Nanobody design against a UspA domain-containing protein

A valine on a strand of the target, a UspA domain-containing protein, offered its backbone for hydrogen bonding with the nanobody's CDR3 loop. Around it lay hydrophobic side chains, a helix bearing charged residues, and several loops. The structures and binding outcomes described here were all computed, and none was tested by experiment.

Target sequence: MVFADVLSLVMFREILVPTDGSEGARRGVEHALDIGEKYGARIHTLYVVDEGVYATPALSGGELFLEELQDSGEIACEEIVSAAVDRGLDAVSHCVRGTPHREIVDYADEHDIDLIVIGKHGVAGHRHQHLGSCTDRVVRMAGVPVLPV

Starting nanobody, numbered sequentially along the chain: QVQLQESGGGLVQAGESLRLSCAASGGTSSINAMGWFRQAPGKEREFVASILVIHGLPYAMDFVKGRFTISRDNSKNTLYLQMNSLKPEDTAVYYCAAALLPILTDDEDLYDYWGQGTQVTVSS

This is the structural model for those sequences.
Amino acid sequence: MVFADVLSLVMFREILVPTDGSEGARRGVEHALDIGEKYGARIHTLYVVDEGVYATPALSGGELFLEELQDSGEIACEEIVSAAVDRGLDAVSHCVRGTPHREIVDYADEHDIDLIVIGKHGVAGHRHQHLGSCTDRVVRMAGVPVLPV
Amino acid sequence: QVQLQESGGGLVQAGESLRLSCAASGGTSSINAMGWFRQAPGKEREFVASILVIHGLPYAMDFVKGRFTISRDNSKNTLYLQMNSLKPEDTAVYYCAAALLPILTDDEDLYDYWGQGTQVTVSS
């Protein structure tokens, strides 16, 4: 057996699908589940409550709003886990507060993620023909393959 | 300096098959993804398929799903596009591209190196 066959032995085992409730995130979930079924991978869903966008000083009720976003994120993650389980996949979920691209990259490193499936654009801002700023940063900072959808 | 050289293009009749090759040389250890694009006369260049170098995970457009297969020979640093059941609308110049980032993308701006292209002409 030559070293050239090492790639045939490497399988996707841990797939991260960050979600923010956007349409791009929903497409990411569908792709991640499809790939997960093909390779028998565990699905990790991560919802990051972006503290920098919603915690501005002009919003005096910011902590209560962040709490509501976190509760909604947990529900969204539970739905993804249920969809994964319905397809016979192992799945885990996390919802955290922080800077989205940083939390995604740190999670991927901490949990030995071998593929990130992420929407090209997030919920906020204008749609662009190219990658959104979070996705662009993840692609450049993660040490693992990224599929932006 | 990564260099990409396509081959295998030509004139074929509808329903026939072709296999395109793209040989990569020079600094290829830095390449983490490769892909195929095509440009028909008078149209913009469009994504066909891509593949991760290490993992071999492919991604392809729906319009070619089931007819075209992207693959790579790691020992020869050669990318392939097997094109079956060719149609006249598949007529185009086919370009090989390579990316330094390990990214499966249809965004041509994220590919760092490009070949010169090989012509595929499908006649009815």

At the start, binder P102 and L104 in CDR3 paired with the backbone of that valine, target V146. CDR2 lay against a largely hydrophobic surface including target F12 and P145. Each variant was made from the working design, the best one up to that point, and compared with it. All substitutions were in the binder.

The short version for L110Y in CDR3: better predicted binding. The leucine had touched only target L131. Tyrosine kept that contact and added a hydrogen bond to target D136 on the helix, suggesting that this spot suited a ring with a polar tip. The variant became the working design.

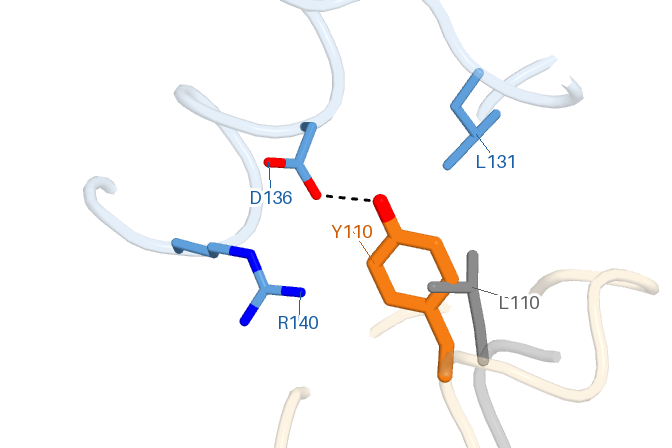
L110Y near target L131, D136 and R140, with the old side chain in gray, the new one in orange and target residues in blue. Only one of the repeated predictions is pictured each time, with dashes for its possible hydrogen bonds; a bond that most other predictions lack is treated as absent in the text.

With L52I and L57F in CDR2, the modelled interaction was undermined. I52 met target P145 just as leucine had. The larger F57 kept target F12 and I35 and reached M11 and Y39, but lost L115. The ring may have fitted less snugly, though neither substitution was tested alone. Both were dropped.

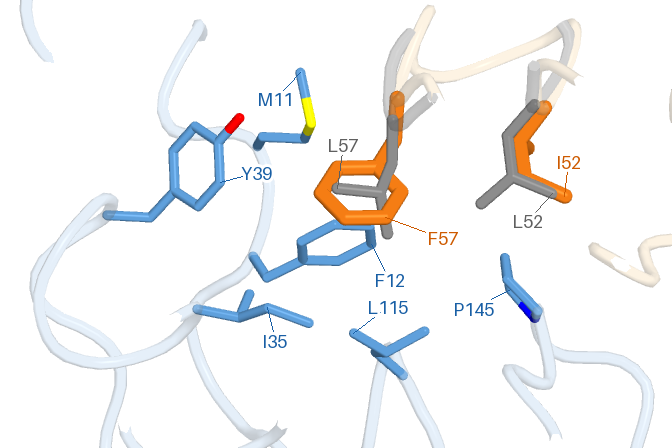
L57F and L52I with target M11, F12, I35, Y39, L115 and P145.

Of the working design and the Y110M variant, the better predicted binder was the working design. Methionine still rested against target L131 but gave up the hydrogen bond to D136. Like the original leucine, it seemed to satisfy only the hydrophobic part of this spot, so Y110 stayed.

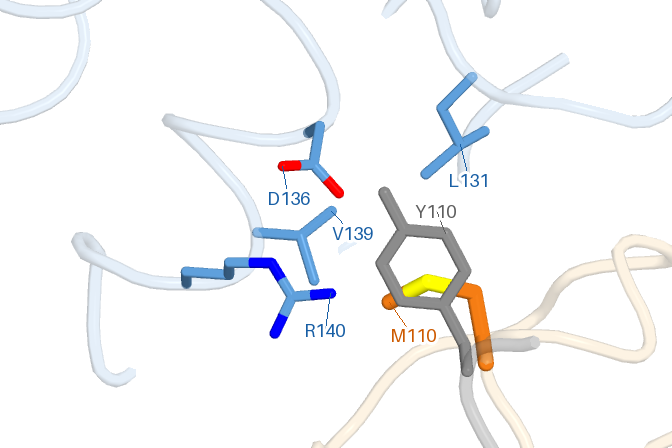
Y110M with target L131, D136, V139 and R140.

When L101R was made in CDR3, the nanobody was expected to bind far worse. Leucine had lain against target V139 and R140 on the helix. Arginine lost that packing and brought a positive charge close to R140, probably adding repulsion. L101 was retained.

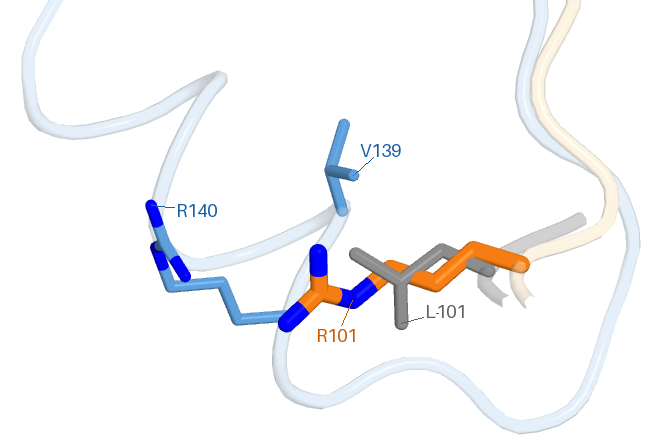
L101R beside target V139 and R140.

Predicted binding strength for the H55Q variant was higher than for the working design. In CDR2, glutamine preserved histidine's contacts with target F12 and P145 and also reached M11. Its flexible side chain may have followed this loop surface more closely than the ring did. H55Q was carried forward.

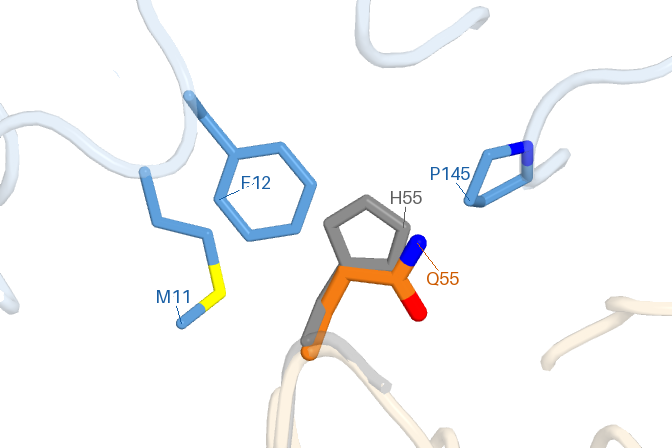
H55Q with target M11, F12 and P145.

Grafting L101R and I103L onto the working design greatly loosened its modelled grip. This time R101 lay along target V139 and R140 and hydrogen-bonded to the R140 backbone, but the positive charges remained close. L103 added target V146 to isoleucine's contacts with V139 and P148. Since L101R alone had also caused a large loss, it was the likelier cause. Neither substitution was kept.

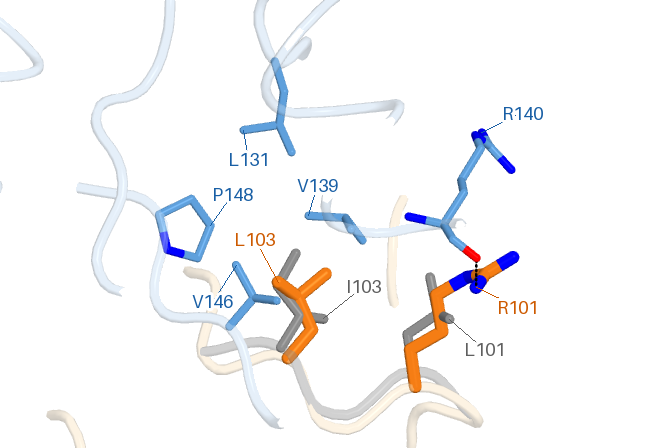
I103L and L101R with target L131, V139, R140, V146 and P148.

For P102V with D109S, both in CDR3, the prediction was much weaker binding. Valine maintained the backbone bond to target V146 and the contact with P145, but lost proline's contact with V144. Serine hydrogen-bonded to target H130, as aspartate had. These small differences did not readily explain so large a drop, and the pair was discarded.

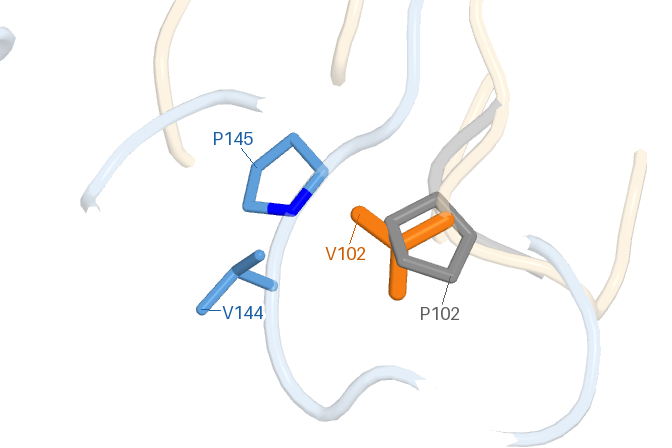
P102V with target V144 and P145.

Due to L104Q and D106G in CDR3, the computed interaction was severely undermined. Q104 still paired with the target V146 backbone and touched L147, although it put a polar group against a hydrophobic neighbour. Glycine removed the salt bridge between binder D106 and target K120. Either change could have been costly, and the working design stood.

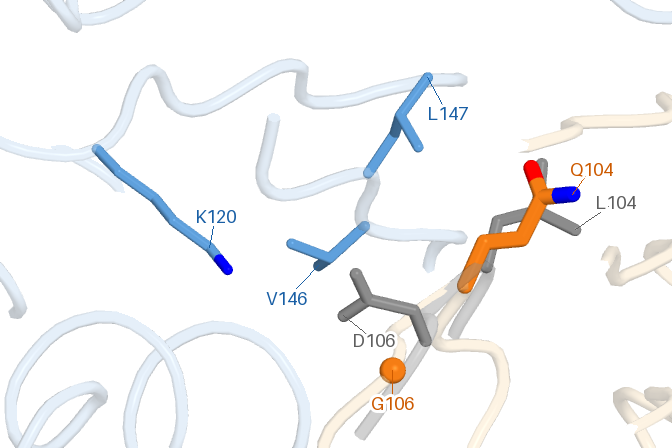
L104Q and D106G with target K120, V146 and L147.

Between the working design and a variant carrying P102I and I103V, the better predicted binder was the variant. I102 held the backbone bond to target V146 and extended proline's coverage of V144 and P145 to G143. The smaller V103 still met target V139 and P148, while binder Y110 gained contact with V139. The pair may have seated CDR3 more closely, and both were adopted.

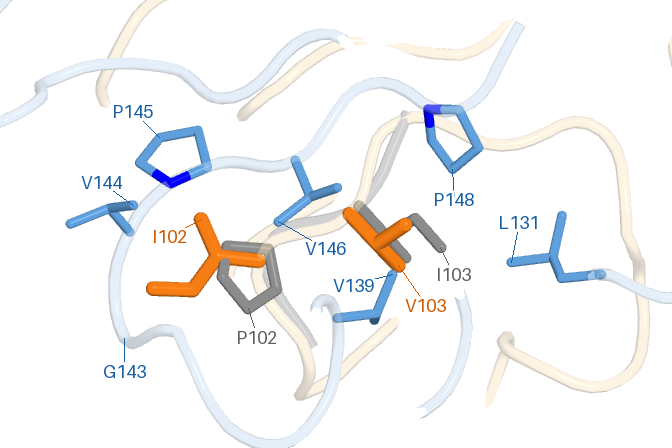
P102I and I103V with target L131, V139, G143, V144, P145, V146 and P148.

With L101I and D106K, the nanobody was predicted to bind far worse. No reliable bound arrangement emerged, so the new contacts were unknown. Lysine replaced the acidic partner of target K120 with a like charge, a plausible cause, but isoleucine's different branching might also have disturbed the fit against V139 and R140. Both were rejected.

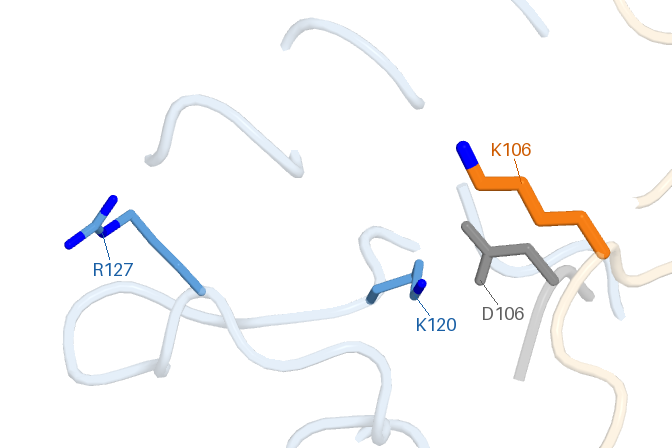
D106K with target K120 and R127.

Computed binding strength for the variant with L104I and Y110W was lower than for the working design. I104 reproduced leucine's contacts with target V146 and L147. Tryptophan lay against target D136, V139 and R140, without tyrosine's hydrogen bond to D136 or its contact with L131. The pose shifted, and binder D109 lost its bond to target H130. The bulkier ring may have been responsible, and the pair was set aside.

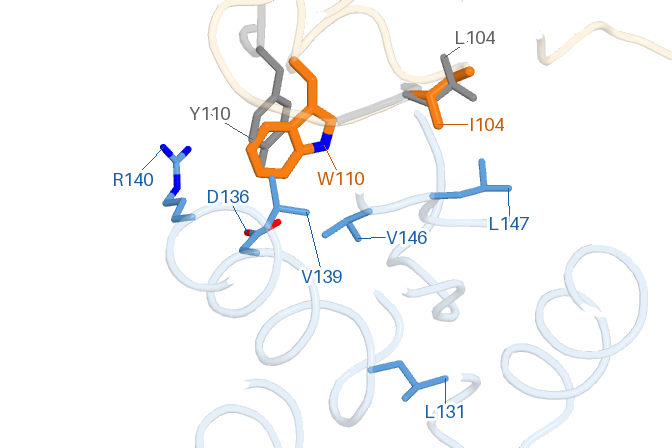
Y110W and L104I with target L131, D136, V139, R140, V146 and L147.

Adding I54F and Y110K sharply loosened the predicted grip. Position 54 in CDR2 made no lasting target contact with either side chain. K110 formed a salt bridge with target D136, but sat near the positive R140 and gave up L131 and V139. Binder V103 gained target V146, while L101 lost R140. The salt bridge apparently did not offset the lost packing and nearby like charge. Neither substitution went forward.

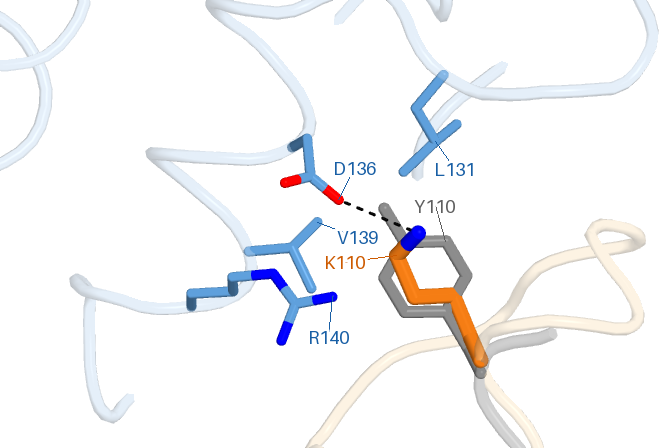
Y110K with target L131, D136, V139 and R140.

The short version for Y59L with D107Y: stronger predicted binding. In CDR3, D107 had only grazed target Q129, H130 and L131, whereas tyrosine settled against them and also reached K120 and H121. In CDR2, L59 gave up tyrosine's contact with target L147. As the pose shifted, binder Y110 gained a hydrogen bond to the target L131 backbone but left V139. Binder L57 lost target L115, and binder D109 lost its bond to H130. The broad new contact at Y107 probably outweighed these losses, though it was not tested alone. Both substitutions joined the working design.

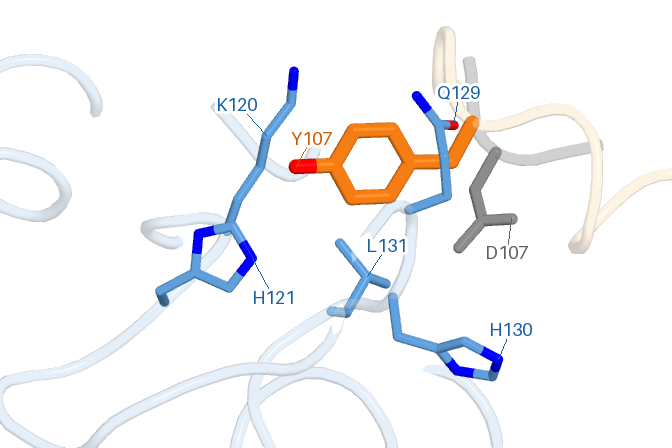
D107Y with target K120, H121, Q129, H130 and L131.

After V103P and Y107S, the modelled interaction was badly undermined, and the nanobody could not be placed with confidence. Serine was presumably too small to cover the target loops around K120 and H130. Proline may also have distorted the stretch of CDR3 that paired with target V146. V103 and Y107 stayed.

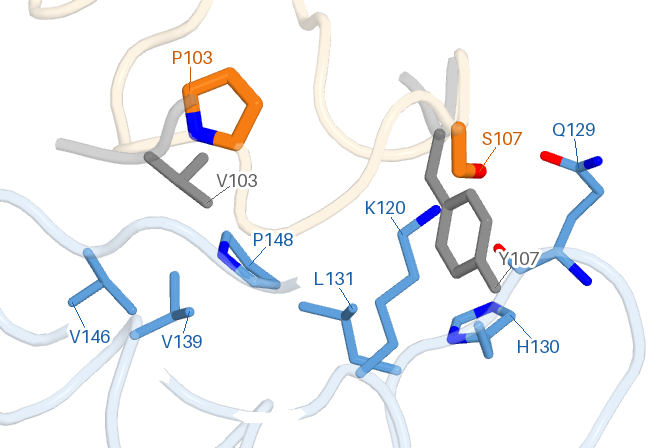
Y107S and V103P, laid onto the working design's pose, with target K120, Q129, H130, L131, V139, V146 and P148.

Comparing the L52I and D106E variant with the working design, the better predicted binder was the working design, by a wide margin. E106 kept the salt bridge to target K120, but I52 lost P145, and binder Q55 came away from target F12 and P145. New contacts from binder L59 to target F12 and binder Y110 to target H130 did not compensate. Either the altered branching or the longer acid may have unsettled the fit, and both were dropped.

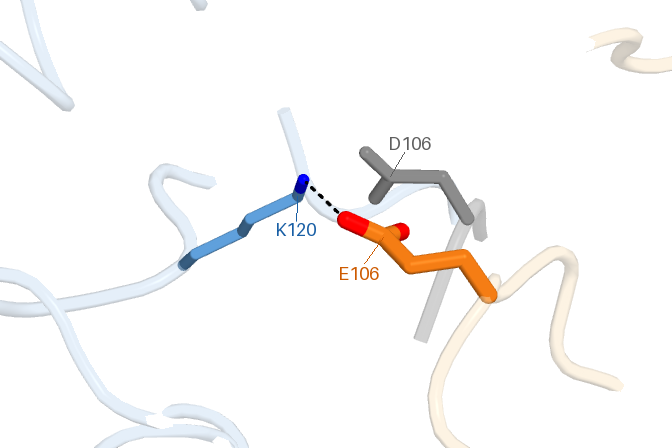
D106E with target K120.

The best design overall carried H55Q, Y59L, P102I, I103V, D107Y and L110Y. It was predicted to bind far better than the start, with a confidently modelled interface.

Final sequence: QVQLQESGGGLVQAGESLRLSCAASGGTSSINAMGWFRQAPGKEREFVASILVIQGLPLAMDFVKGRFTISRDNSKNTLYLQMNSLKPEDTAVYYCAAALLIVLTDYEDYYDYWGQGTQVTVSS

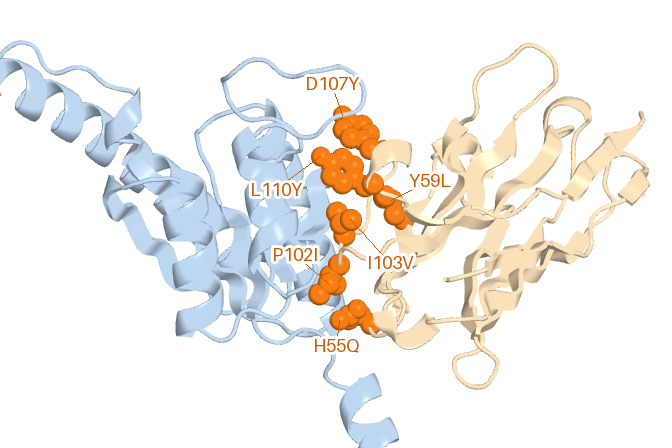
The final complex, with the target in pale blue, the binder in pale orange and the side chains that differ from the start as orange spheres.

The predictions favored a hydrophobic CDR3 stretch paired with the backbone of target V146. Binder L101 covered target V139 and R140, I102 covered G143 to P145, V103 met V139 and P148, and L104 met L147. Beyond that stretch, they favored aspartate at binder 106 opposite target K120, tyrosine at 107 against the loops around H121 and H130, and tyrosine at 110 to combine packing against L131 with a hydrogen bond to D136. In CDR2, leucines at 52 and 57 and glutamine at 55 suited target F12 and P145.

They disfavored positive charge near target R140 and the loss of tyrosine at binder 110. Variants that replaced binder D106, L52 or L104, or put proline at 103, also fared worse, although those substitutions were only tested alongside others.